Mutations in a minibinder against the ATP-cone domain of NrdR

The target was the ATP-cone domain of the transcriptional repressor NrdR from Koribacter versatilis.

Target sequence: YMVVKKDGRRERFDRQKVLNGLMRACEKRPVSIGKLEAIVNEAETFVIDSPERERRTSEIGQLIMEHLKKYDKVAYVRFASVYLDFKDVRE

Starting binder: MSSEEKEEKSEEILASFLKYLNKVLDAIVDAEDGNVTSEEIEELFEKLKKFLKELLKVIRSSGGFSSKIKKILKSMFEIFMELLDKLQ

The two are predicted to dock like this:
Amino acid sequence: YMVVKKDGRRERFDRQKVLNGLMRACEKRPVSIGKLEAIVNEAETFVIDSPERERRTSEIGQLIMEHLKKYDKVAYVRFASVYLDFKDVRE
Amino acid sequence: MSSEEKEEKSEEILASFLKYLNKVLDAIVDAEDGNVTSEEIEELFEKLKKFLKELLKVIRSSGGFSSKIKKILKSMFEIFMELLDKLQ
């Protein structure tokens, strides 16, 4: 199952890459590793359940942000900052 | 001003806002440890307000950010205002 990057490139879904991004956003925050792993599982399922077993990076990022917002608002803002740091801030 | 210049300026304003927002968040977390004074936090807030004003101009302008980006920024701002209320 695949992730479609902003430039159109396709990669395999990488659990560790997603988890590492979450851990950076949650630095010094009271969010357990178990909760972060649960978010990774939801993101993985989100890609697997798609019609072509692929999702765009932006869609995965939005799902992650929705889950983080429920757990820790500072972590949400930190992750959203990385998400917005991509150069394509317009359609 | 060209379309490329407008895009570059919008990205610079967003990057500056995000940079100072993260600095304020880090300062709030570090204040719990006693590592940052209230004067330092206040100085960061004044800088953040400056970039917020510029960001709001970009958000309201024709050719600004996409609706998806605006929605995320709105959510981040709401959270930031909640955090400010707790610091009173």

Every structure and outcome here was computed, and none was measured.

1. The first mutant changed the binder's glutamate 11, in helix 1, to arginine and was predicted to bind more tightly. The glutamate had only grazed the target's Val89, and the arginine found no stable partner. Binder Met76 gained packing against target Ser81, but the contacts offered little explanation. This mutant became the incumbent, the design to beat.

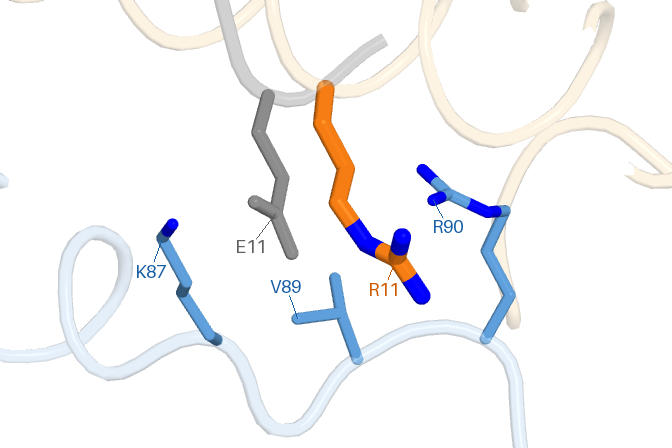
Glutamate 11 to arginine, with the old side chain gray, the new one orange, and target Lys87, Val89 and Arg90 blue. The close-ups each come from a single predicted structure, whose polar contacts are dashed; the text goes by what most predictions agree on, which may be fewer bonds.

2. Isoleucine 79 to alanine, in helix 3, was predicted to strengthen binding. The alanine kept the isoleucine's contacts with target Lys73 and Tyr76 but gave up Val77. Nearby, binder Met76 now packed against Tyr76 in place of binder Ser75, and binder Leu83 reached Lys73. A smaller side chain may have let the helix settle more closely. The mutation was kept.

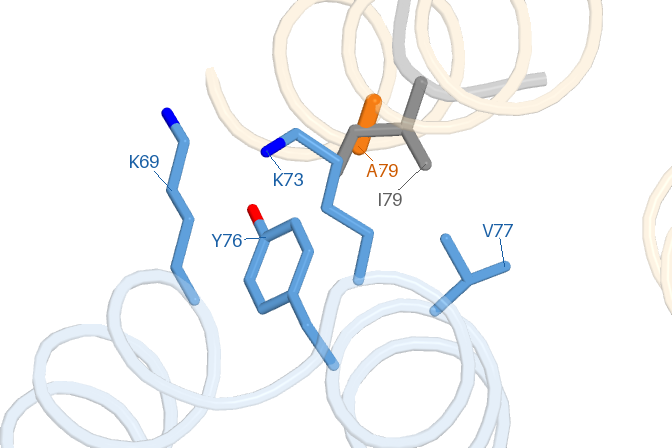
Isoleucine 79 to alanine, with target Lys69, Lys73, Tyr76 and Val77.

3. With leucine 14 changed to lysine in helix 1, the binder was predicted to bind far more weakly. The leucine had lightly touched target Leu84 and Val89, whereas the mutant could not be placed reliably on the target. A charge was probably costly in this nonpolar spot. The incumbent stayed.

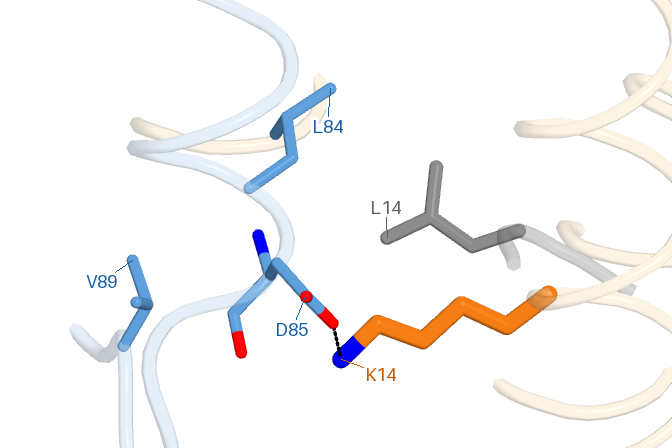
Leucine 14 to lysine, with target Leu84, Asp85 and Val89.

4. Lysine 68 to phenylalanine, in helix 3, was predicted to be deleterious. The lysine had brushed target Gln62 and Glu91, and the ring packed against target Ser58, Gln62 and Tyr83. However, binder Ser66 lost its contacts with target Arg90 and Glu91, and binder Met76 left target Tyr76. The new packing apparently cost more than it gave, and the mutation was dropped.

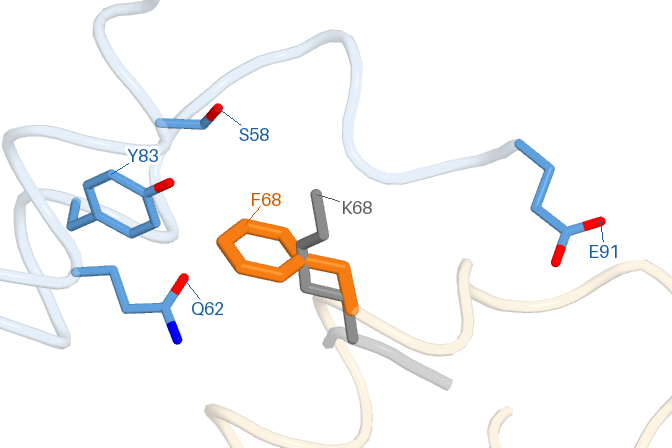
Lysine 68 to phenylalanine, with target Ser58, Gln62, Tyr83 and Glu91.

5. Changing serine 3 to arginine, at the start of helix 1, was predicted to be neutral. The serine's hydrogen bond to target Arg90 disappeared, but so did a close approach of like charges between binder Glu7 and target Asp88. The two effects may have cancelled. The incumbent was retained.

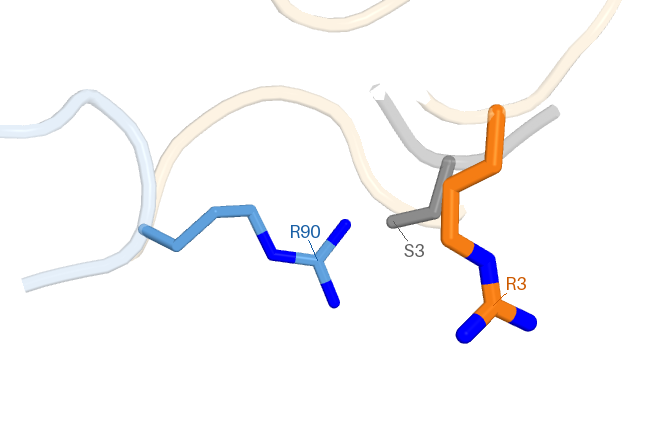
Serine 3 to arginine, with target Arg90.

6. Serine 75 to glutamine, in helix 3, was predicted to weaken binding. The serine had hydrogen bonded to target Lys69 and Tyr76, which the glutamine hardly reached, perhaps because its longer side chain overshot them. A new salt bridge from binder Glu32 to target Arg29 did not compensate, so the serine remained.

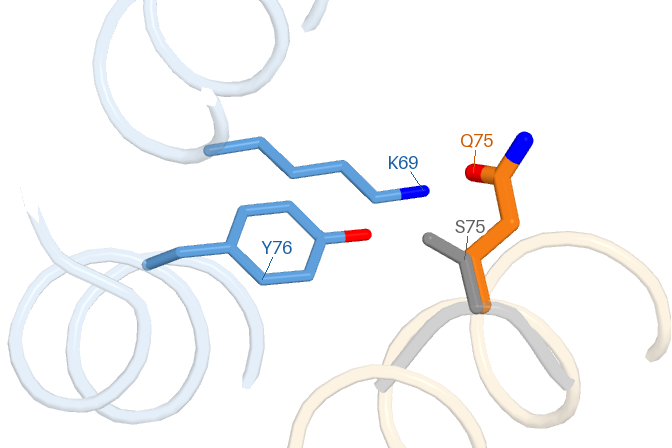
Serine 75 to glutamine, with target Lys69 and Tyr76.

7. A mutant combining serine 66 to glutamate, in the loop before helix 3, with isoleucine 72 to tryptophan, within that helix, was predicted to bind much more weakly. No credible complex emerged. Ser66 had paired backbone to backbone with target Val89 and lain against Arg90 and Glu91, while Ile72 had packed on target Met65, Tyr83 and Leu84. Charge repulsion near Glu91 or crowding by the tryptophan could have been responsible. Both were discarded.

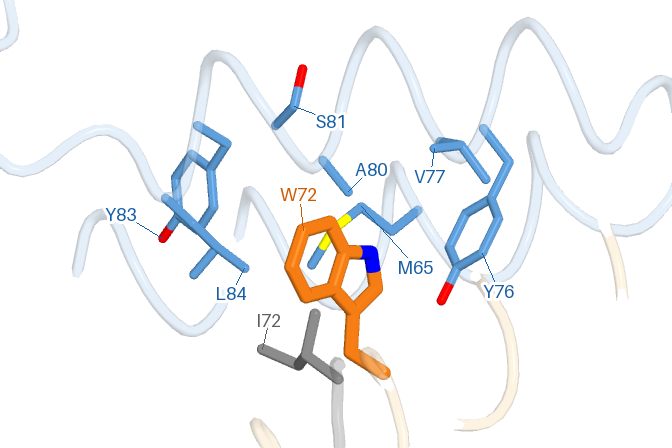
Isoleucine 72 to tryptophan, with target Met65, Tyr76, Val77, Ala80, Ser81, Tyr83 and Leu84.

8. Methionine 76 to glutamine together with leucine 83 to tryptophan, both in helix 3, was predicted to be strongly deleterious. The methionine had covered target Tyr76, Ala80, Ser81 and Leu84, and the leucine target Lys73 and Val74. The mutant's binding position was uncertain. Either a polar amide on a largely nonpolar patch or an oversized ring might explain this, and neither was kept.

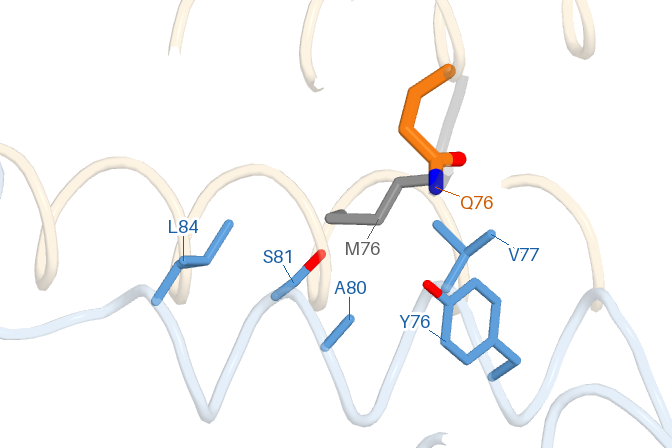
Methionine 76 to glutamine, laid onto the earlier design's pose, with target Tyr76, Val77, Ala80, Ser81 and Leu84.

9. Leucine 21 to serine in helix 1, paired with phenylalanine 80 to methionine in helix 3, was predicted to be beneficial. Position 21 let go of target Val77, and Met80 took over, making a contact the phenylalanine had lacked. Helix 1 gained packing on target Arg78 and Asp85 and a salt bridge to Arg29, while losing its hydrogen bond to Ser81 and its salt bridges to Lys28 and Arg78. The mutations may have worked as a pair to reseat the helices, and both entered the incumbent.

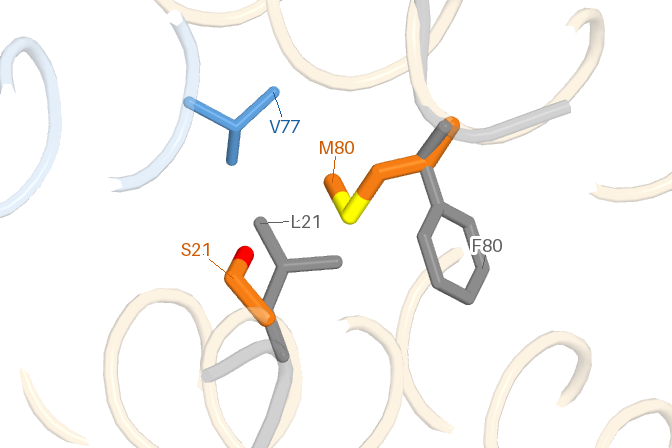
Leucine 21 to serine and phenylalanine 80 to methionine, with target Val77.

10. The mutant carrying serine 67 to proline and glutamate 82 to methionine, both in helix 3, was predicted to bind more tightly. Position 67 had no lasting target contact either way. Met82 still packed against target Lys73 but lacked the glutamate's salt bridge. Proline may have steadied the start of the helix, or methionine suited the lysine's hydrocarbon stem, but their effects could not be separated. Both were carried forward.

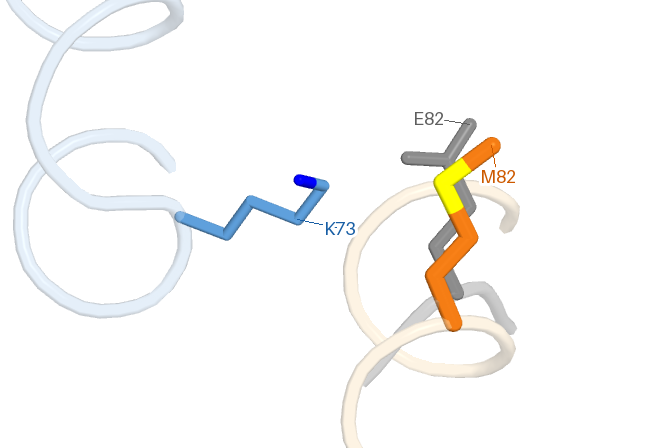
Glutamate 82 to methionine, with target Lys73.

11. Leucine 25 to aspartate and valine 29 to aspartate, together in helix 1, were predicted to weaken binding greatly. Leu25 had packed against target Val74, Val77 and Arg78, with Val29 lightly touching that area and target Lys28 and Arg29. Despite these basic neighbors, the mutant found no dependable fit, probably because the site needed nonpolar cover and aspartate favors helices poorly. The incumbent stood.

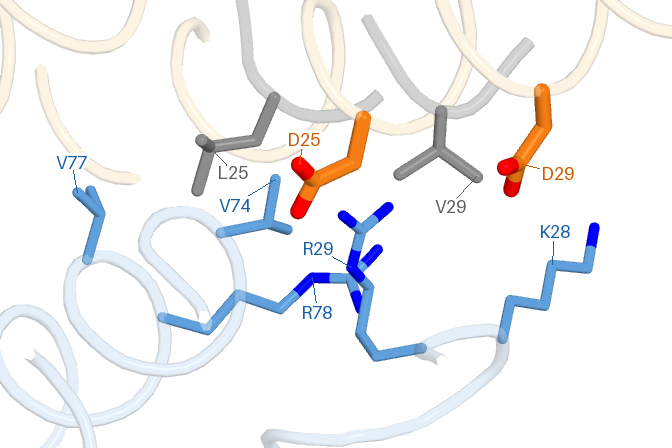
Leucine 25 and valine 29 to aspartate, laid onto the earlier design's pose, with target Lys28, Arg29, Val74, Val77 and Arg78.

12. Leucine 44 to glutamate in helix 2, with glycine 63 to glutamate in the following loop, was predicted to leave binding about unchanged. Neither position held on to the target before or afterward, which fitted that outcome. The pair was not adopted.

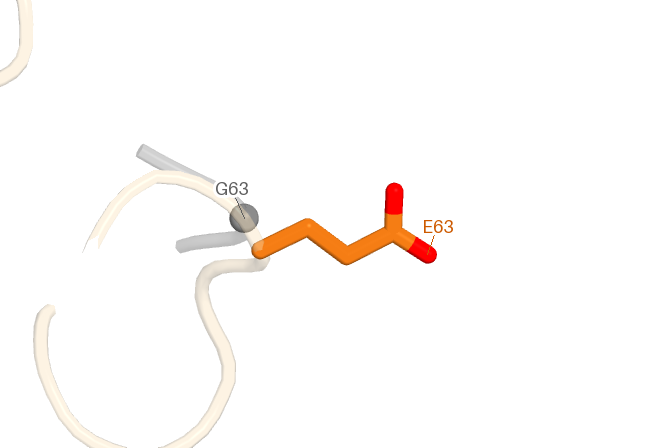
Glycine 63 to glutamate, with no target residue close enough to be drawn.

13. For serine 3 to glutamate, in helix 1, the prediction was weaker binding. The serine by now only skimmed target Arg90, and the glutamate made no steady contact. Binder Arg11 lost the hydrogen bonds it had acquired to the backbone of target Asp85 and Lys87, a loss that may have outweighed contacts gained elsewhere, including a salt bridge to target Arg78. The serine was kept.

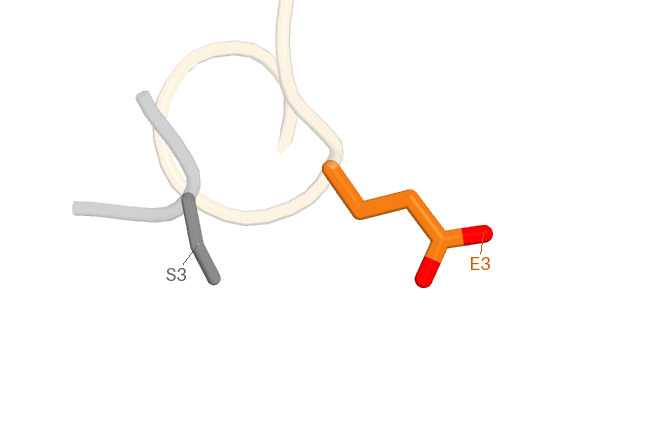
Serine 3 to glutamate, with the old binder laid onto the new pose and no target residue close enough to be drawn.

14. Arginine 11 to isoleucine in helix 1, plus phenylalanine 65 to methionine in the loop, was predicted to be highly deleterious. Both original residues had packed on target Val89. The isoleucine could not replace the arginine's hydrogen bonds and only brushed target Arg90, while the methionine had no steady partner. Binder Ser66 also lost its backbone pairing with Val89. The grip on this target loop seemed to have failed, through either mutation or both, and the mutant was set aside.

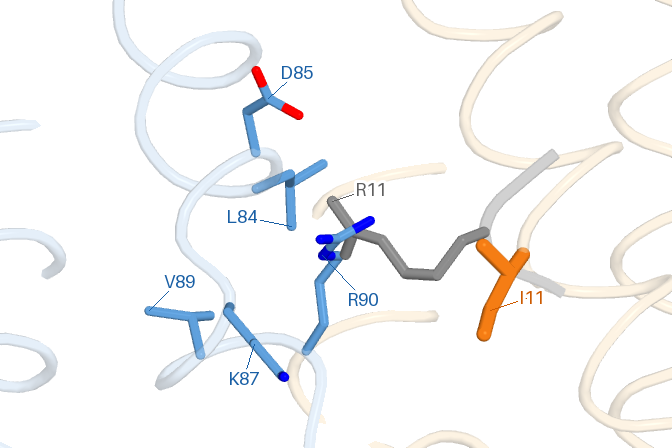
Arginine 11 to isoleucine, with target Leu84, Asp85, Lys87, Val89 and Arg90.

15. Serine 10 to alanine, in helix 1, was predicted to bind more weakly. Its own slight contact with target Val89 vanished, along with binder Arg11's hydrogen bonds to the target backbone and binder Ser66's packing on target Arg90. The hydroxyl may have helped position its neighbors, though the contacts did not show how. The incumbent held.

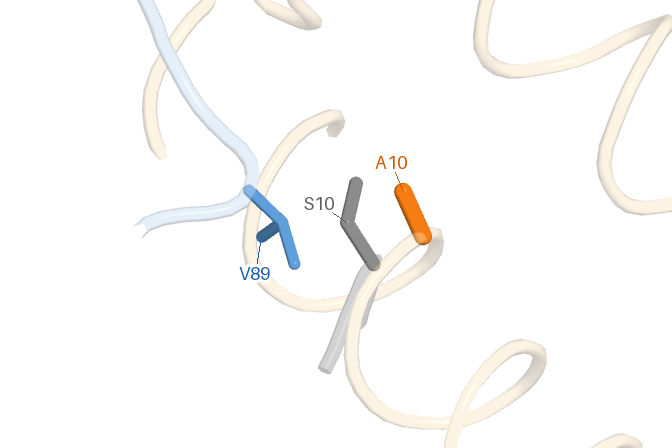
Serine 10 to alanine, with target Val89.

16. Combining leucine 14 to arginine in helix 1 with alanine 79 to valine in helix 3 was predicted to weaken binding sharply. Arg14 touched target Leu84 and Val89 as lightly as the leucine had, and Val79 added a contact with target Val77, but binder Arg11 again lost its hydrogen bonds. The earlier lysine mutant cast suspicion on the charge at 14, although extra bulk at 79 may also have hurt. Neither was retained.

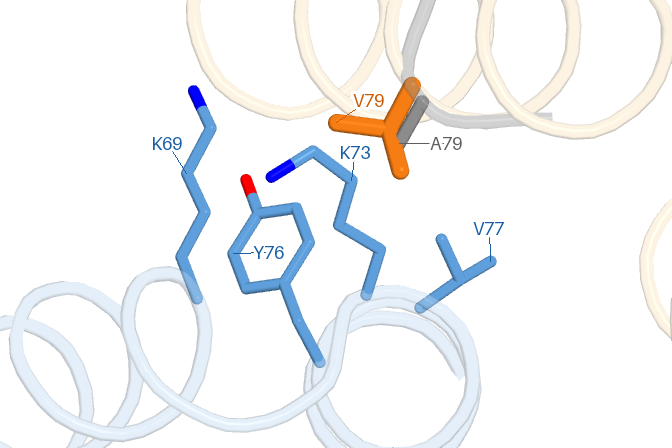
Alanine 79 to valine, with target Lys69, Lys73, Tyr76 and Val77.

17. Glutamate 12 to alanine, in helix 1, was predicted to be neutral. Neither side chain engaged the target steadily, and binder Arg11's loss of packing on target Val89 appeared to matter little. The incumbent was unchanged.

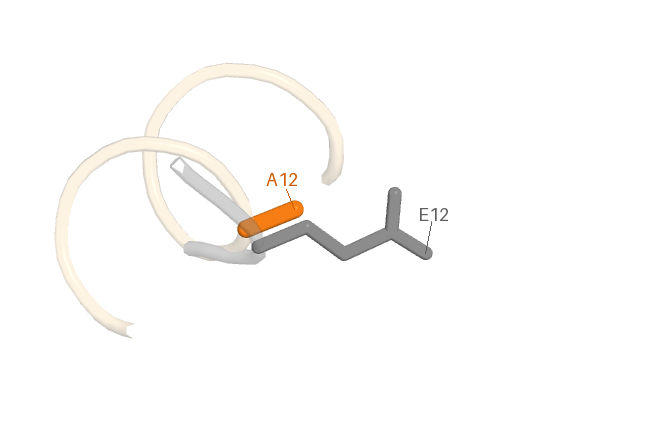
Glutamate 12 to alanine, with no target residue close enough to be drawn.

The best design was therefore mutant 10, carrying Arg11, Ser21, Pro67, Ala79, Met80 and Met82. It had a confidently modelled interface and was predicted to bind far more tightly than the starting binder.

Final binder: MSSEEKEEKSREILASFLKYSNKVLDAIVDAEDGNVTSEEIEELFEKLKKFLKELLKVIRSSGGFSPKIKKILKSMFEAMMMLLDKLQ

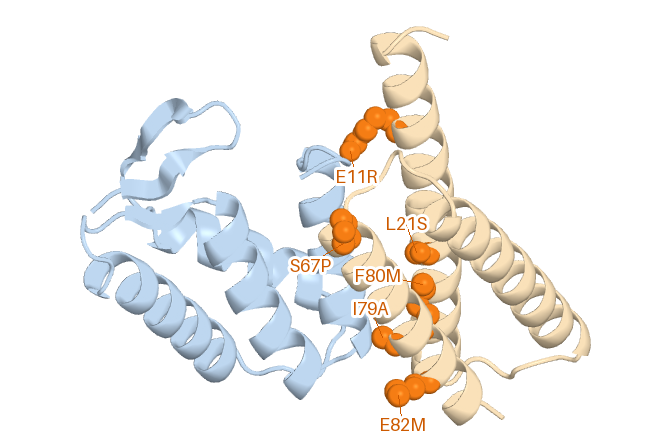
The final complex, with the target pale blue, the binder pale orange, and side chains that differ from the start as orange spheres.

The predictions favored nonpolar cover for the target's helical surface from Lys73 to Leu84. Binder Leu18, Leu25, Ile69, Ile72, Leu73, Met76, Met80, Met82 and Leu83 supplied it, although none was tested alone. Small side chains fitted best beside target Tyr76, with alanine at binder position 79 and a hydrogen-bonding serine at 75. At the target's loop around Val89, the favored arrangement had binder Arg11 and Ser66 hydrogen bonding to the backbone, Phe65 packing on the valine, and Ser10 and Leu14 alongside.

The predictions argued against a positive charge at binder position 14, glutamate at 3 and phenylalanine at 68. They also disfavored paired mutations that put polar, charged or very large side chains into the packed surface. Several salt bridges were lost in mutants predicted to bind more tightly, which suggested that close nonpolar fit and a hold on the loop backbone mattered more to this target.